# Substitutions in a minibinder for a Streptomyces ASCH domain protein

The starting design is a 66-residue minibinder that lays two helices against its target, an ASCH domain-containing protein from Streptomyces. Every structure and binding outcome described here is computed, not measured.

Target sequence: MGASRMSVATLPGGDWIRGITIRQPWATCILAGKNPENRPVHWPWRGRVLIHAGKKKPEPAVLRDPLVAPAIRGRELHLGAVIGVARLTGCHLDQGPEQCTSPWAERGAHHLVLADVQELALPVPATGALPAWKPTPDLLVQVFQQLPDFRP

Starting binder: NNEREERRAYLEDFLEDVQNEYEGNLEIAKEAKAEGASEEQMQAYANSARGYERLIAKIKDQIAAL

Predicted structure:
Amino acid sequence: MGASRMSVATLPGGDWIRGITIRQPWATCILAGKNPENRPVHWPWRGRVLIHAGKKKPEPAVLRDPLVAPAIRGRELHLGAVIGVARLTGCHLDQGPEQCTSPWAERGAHHLVLADVQELALPVPATGALPAWKPTPDLLVQVFQQLPDFRP
Amino acid sequence: NNEREERRAYLEDFLEDVQNEYEGNLEIAKEAKAEGASEEQMQAYANSARGYERLIAKIKDQIAAL
């Protein structure tokens, strides 16, 4: 079969790394297995990502959510810091509950598919931006020191 | 009334976040172009930018209707 491959929007080059900022408690939920991450608009790129917990304090009602509460139990909700890494492997519009059974999936949202999520032992303070941002070399050194296999 | 004022505040905050995402996406696209992104990749960035533009316009319409 000589079928060609699908055209997929990706980052140019294989070693592009971006921080992505996520409001707590959702960033910590990712460390606990939350997948997908939900966005209002399709993301056209893929690659290695630093999971950055934003500086905004979590909404108290969200902390009591029956899905969220067990995920964050025993975990510190760091603010303004990179708390983990992952690979962003896909983005698709919600296909409904029959096609995606994750309790974390928002109906009608675009779903960022994350793989190989790894927690940093020592969160690294950083200022982020939406939707994603270019990490400084110093930040990358600190991340790679903790997670050398994440290095491209 | 207070409900209208609360709705306006919510929408204005959401609009600000979406506008920031839009601008960040434009910067990512510019970097990708400078690094040699293919025509297909650049079209995907353009489609995403159009998505942000539509969402921003929708939020602005909702604010104007209050």

On binder helix 1, Asp17 and Glu21 form salt bridges with target Lys56 and Arg39 and touch target Leu130 and Pro131, respectively. Binder Ile28, Glu31, Ala32 and Glu35 gather around target Trp16, with Ile28 also reaching target Trp45 and Glu31 pairing with target Arg18. On helix 2, binder Tyr45, Ser48, Tyr52 and Leu55 follow the target segment from Pro40 to Trp45.

Each candidate is compared with the reference, the best design so far, beginning with the starting binder.

## p.Glu21Leu

What happens when leucine replaces this helix 1 glutamate?

Prediction: The candidate is expected to bind more weakly and is set aside. Leucine keeps the contact with target Pro131 but, being uncharged, loses the salt bridge to target Arg39. That loss, with no new contact in return, probably explains the result.

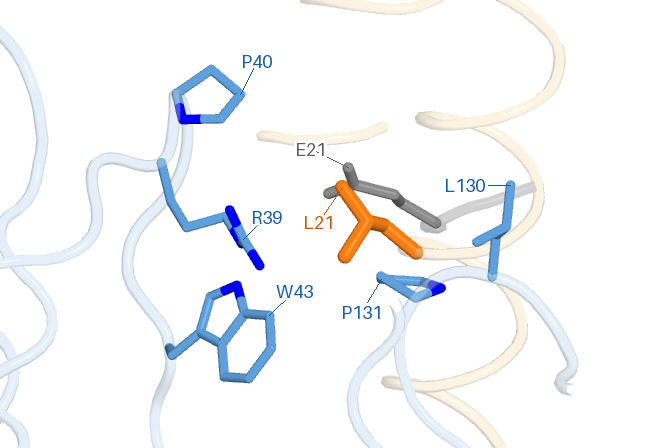
Binder p.Glu21Leu, with the old side chain in gray, the new one in orange, and target residues including Arg39 and Pro131 in blue. Only one of the repeated predictions is pictured each time, with dashes for its possible hydrogen bonds; a bond that most other predictions lack is treated as absent in the text.

## p.Glu40Leu

How does the same exchange fare at binder position 40, on helix 2?

Prediction: It is computed to be neutral, so the reference stands. Neither side chain makes a lasting contact with the target, which suggests that there is little to gain or lose.

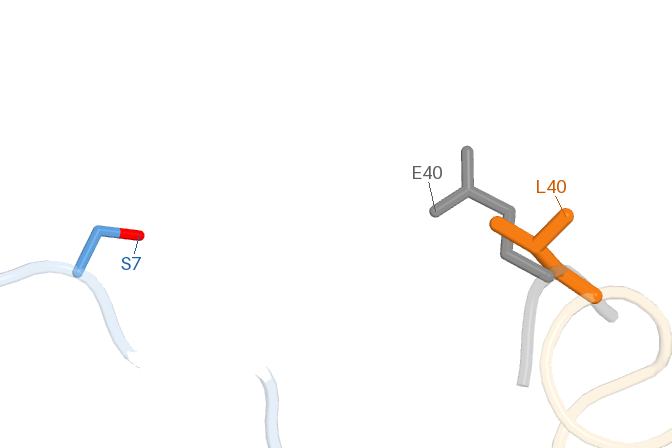
Binder p.Glu40Leu, shown with target Ser7.

## p.Asn25Tyr

What does an aromatic ring do in place of this helix 1 asparagine?

Prediction: The calculation disfavors it, and Asn25 stays. Asparagine only grazes target Pro44 and Pro131, whereas tyrosine rests against both and against target Trp45. Binder Ile28 gains target Pro131 and Ala132, but target Trp16 loses its packing with binder Ile28 and Glu31 and its hydrogen bond with binder Glu35. The bulky ring seems to gain local contacts at a greater cost farther along the helix.

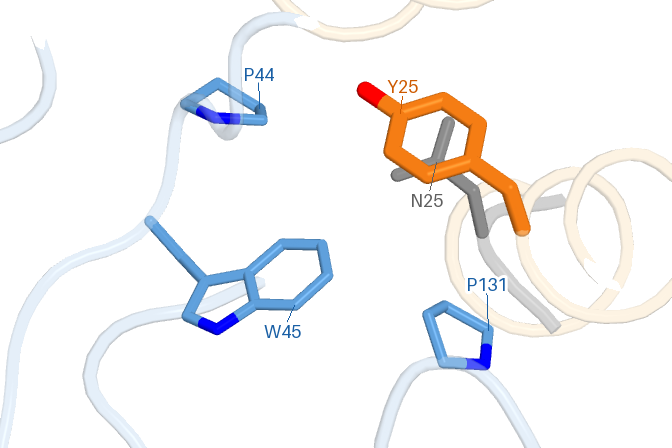
Binder p.Asn25Tyr with target Pro44, Trp45 and Pro131.

## p.Glu31Lys

What follows from reversing this charge on helix 1?

Prediction: The candidate is predicted to bind far more weakly and is dropped. Glutamate lies against target Trp16 and pairs with target Arg18. With lysine, the binder cannot be placed reliably, so its contacts are unknown. Repulsion from the positively charged arginine is a plausible cause.

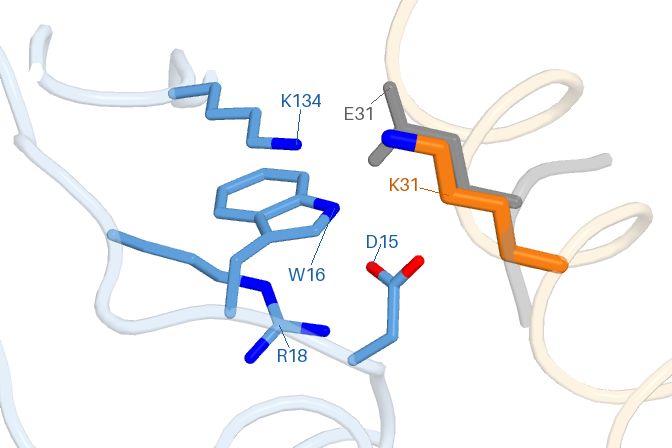
Binder p.Glu31Lys with target Asp15, Trp16, Arg18 and Lys134.

## p.Gln41Val

Does it matter if this helix 2 glutamine becomes valine?

Prediction: Modelled binding is about the same, and Gln41 is retained. Glutamine brushes target Thr10, Leu11 and Pro12, while the shorter valine has no consistent partner. Such light contacts apparently contribute little.

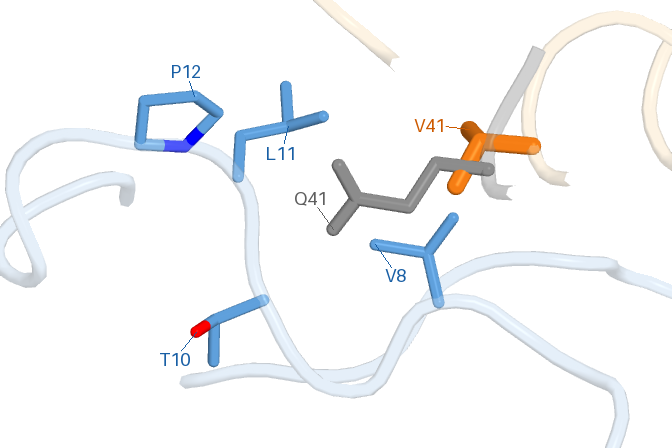
Binder p.Gln41Val with target Val8, Thr10, Leu11 and Pro12.

## p.Ala37Ser

What is the effect of adding a hydroxyl in the loop between the binder's helices?

Prediction: The substitution is predicted to be neutral and is not carried forward. Both residues merely skim target Pro12. Binder Ile28 loses contact with target Trp16, at no evident cost.

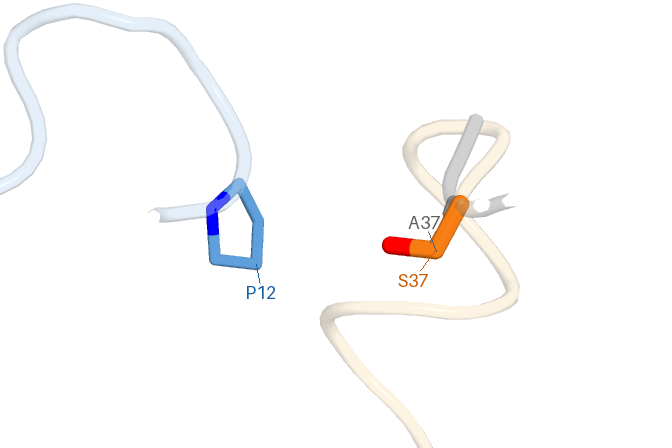
Binder p.Ala37Ser with target Pro12.

## p.Asn20Val

How does valine compare with asparagine at this helix 1 position?

Prediction: The calculation has no clear preference, leaving the reference unchanged. Asparagine lightly touches target Leu130 and Pro131, and valine only the former. Binder Ile28 also loses contact with target Trp45, but neither change appears to matter much.

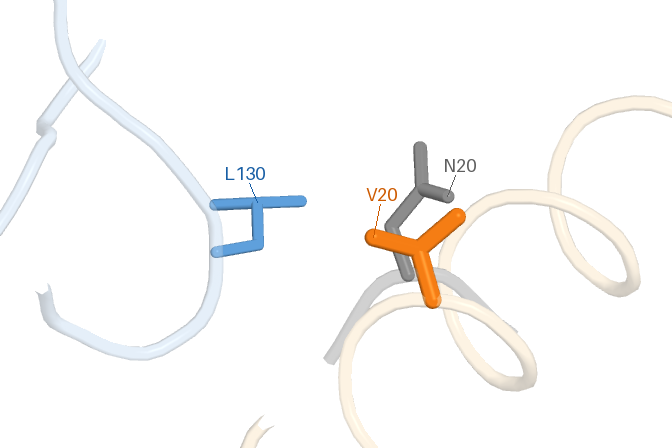
Binder p.Asn20Val with target Leu130.

## p.Tyr52Arg

What happens when arginine takes the place of this helix 2 tyrosine?

Prediction: The substitution is computed to be strongly deleterious, so Tyr52 remains. The tyrosine lies against target Val41, whereas the arginine candidate has no dependable bound arrangement. A flexible, charged side chain probably covers this nonpolar strand residue poorly compared with an aromatic ring.

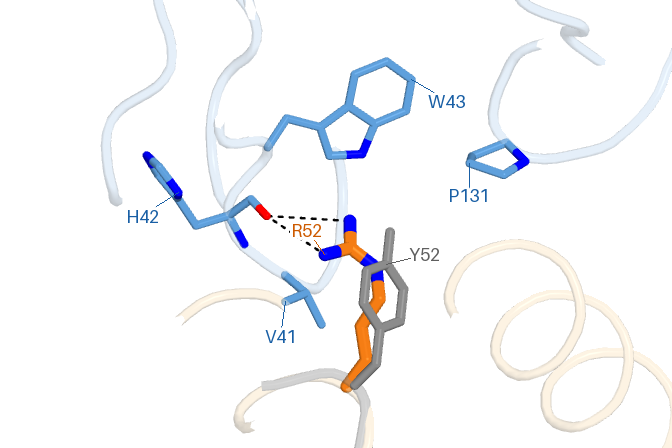
Binder p.Tyr52Arg with target Val41, His42, Trp43 and Pro131.

## p.Ile28Phe

What comes of exchanging a branched hydrophobic side chain on helix 1 for an aromatic one?

Prediction: The candidate is predicted to bind more tightly and becomes the reference. Isoleucine contacts target Trp16 and Trp45; with phenylalanine, the binder shifts and the ring meets target Arg18, Ala132 and Trp133. A flat ring may suit this site because it can lie against both arginine and tryptophan side chains.

Binder Glu31 also switches its salt bridge from target Arg18 to Lys134, while binder Ala44 and Leu55 gain contacts with target Pro44 and Val41, respectively. The benefit may therefore reflect the whole rearrangement.

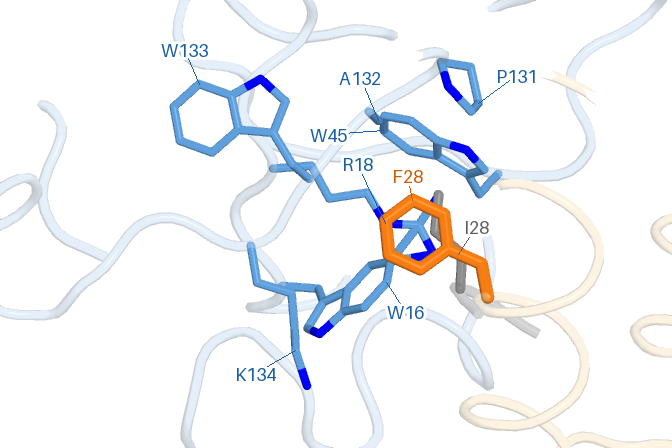
Binder p.Ile28Phe with target residues including Trp16, Arg18, Trp45, Ala132 and Trp133.

## p.Asn20Gly

With Phe28 in the binder, what does removing the side chain at position 20 do?

Prediction: The calculation favors glycine, which joins Phe28 in the reference. Like asparagine, it only grazes target Leu130 and Pro131. Elsewhere, binder Phe28 gains target Trp45 and binder Tyr52 forms a hydrogen bond with target Trp43, while binder Leu55 loses target Val41. Glycine usually destabilizes helices, but here its small size may let the binder settle into a better fit.

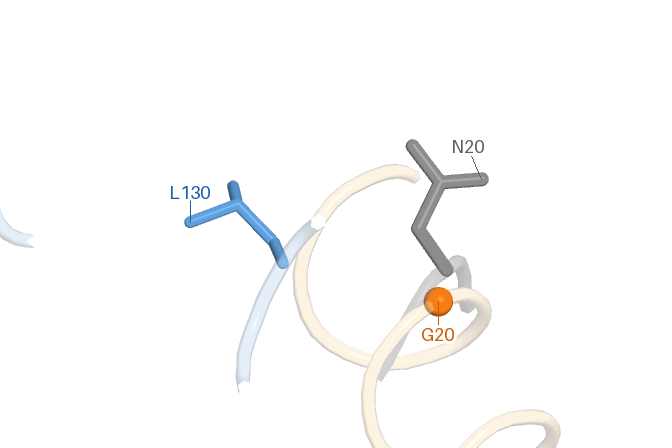
Binder p.Asn20Gly with target Leu130.

## p.Gly20Phe

How does a large ring fare at the same position?

Prediction: Weaker binding is expected, and Gly20 is kept. Phenylalanine makes the same faint contacts with target Leu130 and Pro131, and the hydrogen bond between binder Tyr52 and target Trp43 disappears. That bond arrives and leaves with glycine, suggesting that position 20 acts indirectly, through how the binder sits.

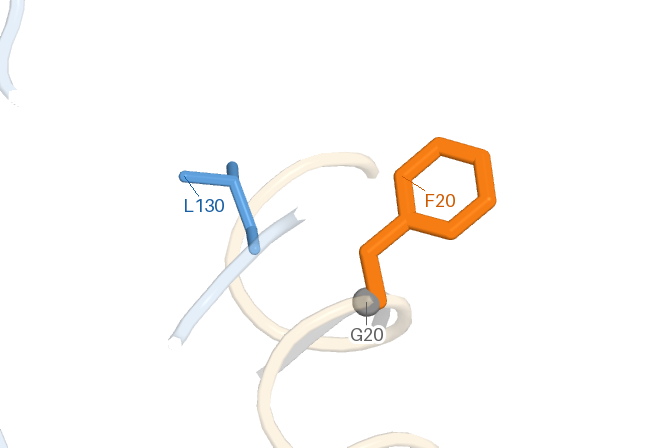
Binder p.Gly20Phe with target Leu130.

## p.Glu21Leu, revisited

What does leucine at position 21 do in a binder carrying Gly20 and Phe28?

Prediction: This time it is computed to be neutral, and Glu21 stays. Leucine again loses the salt bridge to target Arg39 and keeps target Pro131, but now it also lies against target Trp43. This nonpolar contact may offset the lost charge pair, which would explain why one substitution fares differently in two backgrounds.

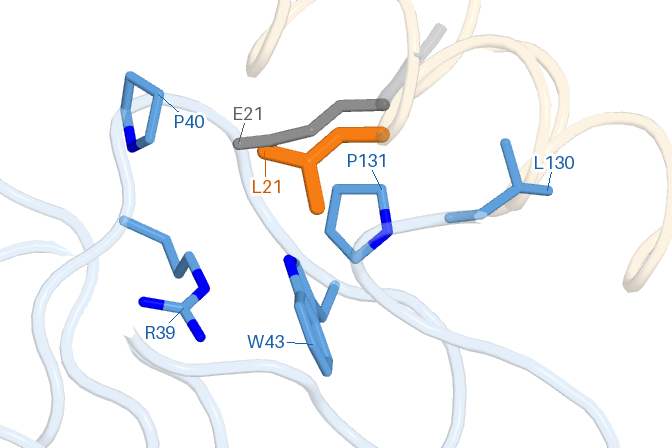
Binder p.Glu21Leu with target residues including Arg39, Trp43 and Pro131.

## p.Gly24Ser

What changes when this helix 1 glycine becomes serine?

Prediction: The substitution is predicted to be beneficial and enters the reference. Glycine has no persistent target contact, whereas serine touches target Ala132 and hydrogen bonds to its backbone. The short side chain probably fills a small gap while giving a polar group in the target loop a partner.

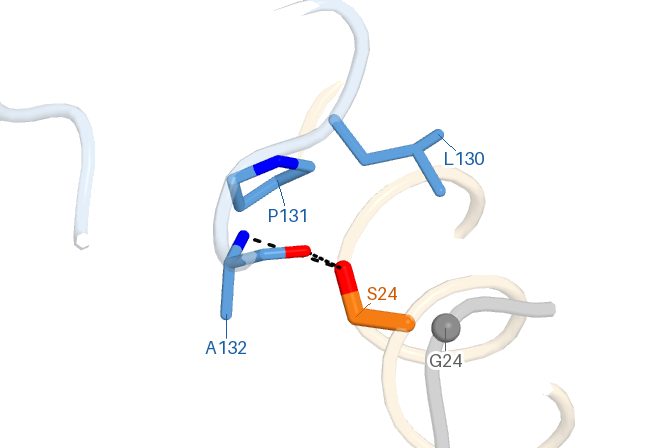
Binder p.Gly24Ser with target Leu130, Pro131 and Ala132.

## p.Asp61Ser

What is the effect of removing a negative charge near the end of helix 2?

Prediction: Computed binding is essentially unchanged, and the reference keeps Asp61. Neither residue engages the target steadily. The salt bridge between binder Glu31 and target Lys134 is lost, a distant change that the local contacts do not explain.

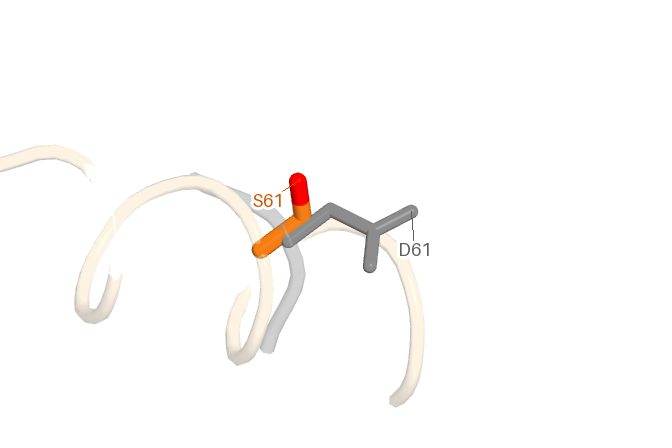
Binder p.Asp61Ser, with no target residue close enough to be drawn.

## p.Phe14Tyr

Does a hydroxyl on this helix 1 ring make a difference?

Prediction: The calculation neither favors nor disfavors it, so Phe14 remains. Phenylalanine rests on target Pro40, while tyrosine only brushes it. Loosening this contact appears to be tolerated.

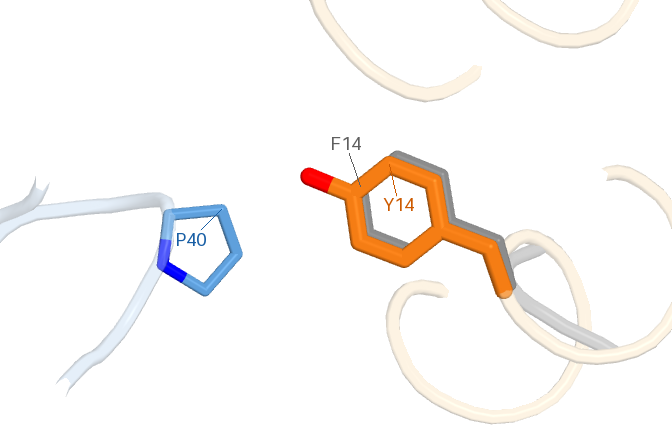
Binder p.Phe14Tyr with target Pro40.

## p.Glu27Met

How does methionine compare with this helix 1 glutamate?

Prediction: The candidate is expected to bind about as tightly as the reference and is not adopted. Methionine lies against target Leu130, which glutamate scarcely reaches. Binder Ala37 gains target Pro12, but binder Ala32 loses target Trp16, so the changes may cancel out.

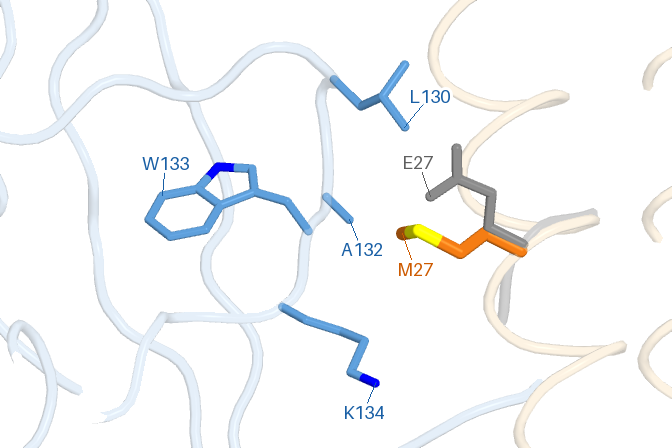
Binder p.Glu27Met with target Leu130, Ala132, Trp133 and Lys134.

## The resulting design

The best design carries p.Asn20Gly/p.Gly24Ser/p.Ile28Phe. It is predicted to bind far more tightly than the starting binder, and its interface is modelled with confidence.

Final binder: NNEREERRAYLEDFLEDVQGEYESNLEFAKEAKAEGASEEQMQAYANSARGYERLIAKIKDQIAAL

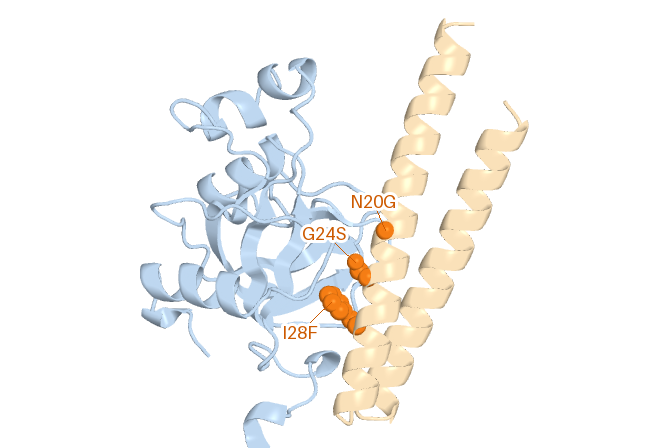
The final complex, with the target in pale blue, the binder in pale orange and side chains that differ from the start as orange spheres.

## What this target wants from a binder

On binder helix 1, the predictions favor an aromatic ring at position 28, set among target Arg18, Trp45, Ala132 and Trp133. They also favor a small hydrogen-bonding side chain at binder position 24, facing the backbone of target Ala132. Glycine is the best of the residues tried at binder position 20.

Binder position 31 favors glutamate over lysine. It pairs with target Lys134 and joins binder Ala32 and Glu35 around target Trp16. Binder Glu21 pairs with target Arg39, although leucine is tolerated once Gly20 and Phe28 are present.

On helix 2, the predictions favor keeping binder Tyr52, which covers target Val41 and hydrogen bonds to target Trp43. Binder Tyr45, Ser48 and Leu55 line the same target segment, but no alternatives are tested there.

Above all, the predictions argue against positive charges at binder positions 31 and 52, followed by bulky rings at 20 and 25. The substitutions tried at binder positions 14, 27, 37, 40, 41 and 61 make little computed difference. An added contact is best judged together with whatever it displaces elsewhere in the interface.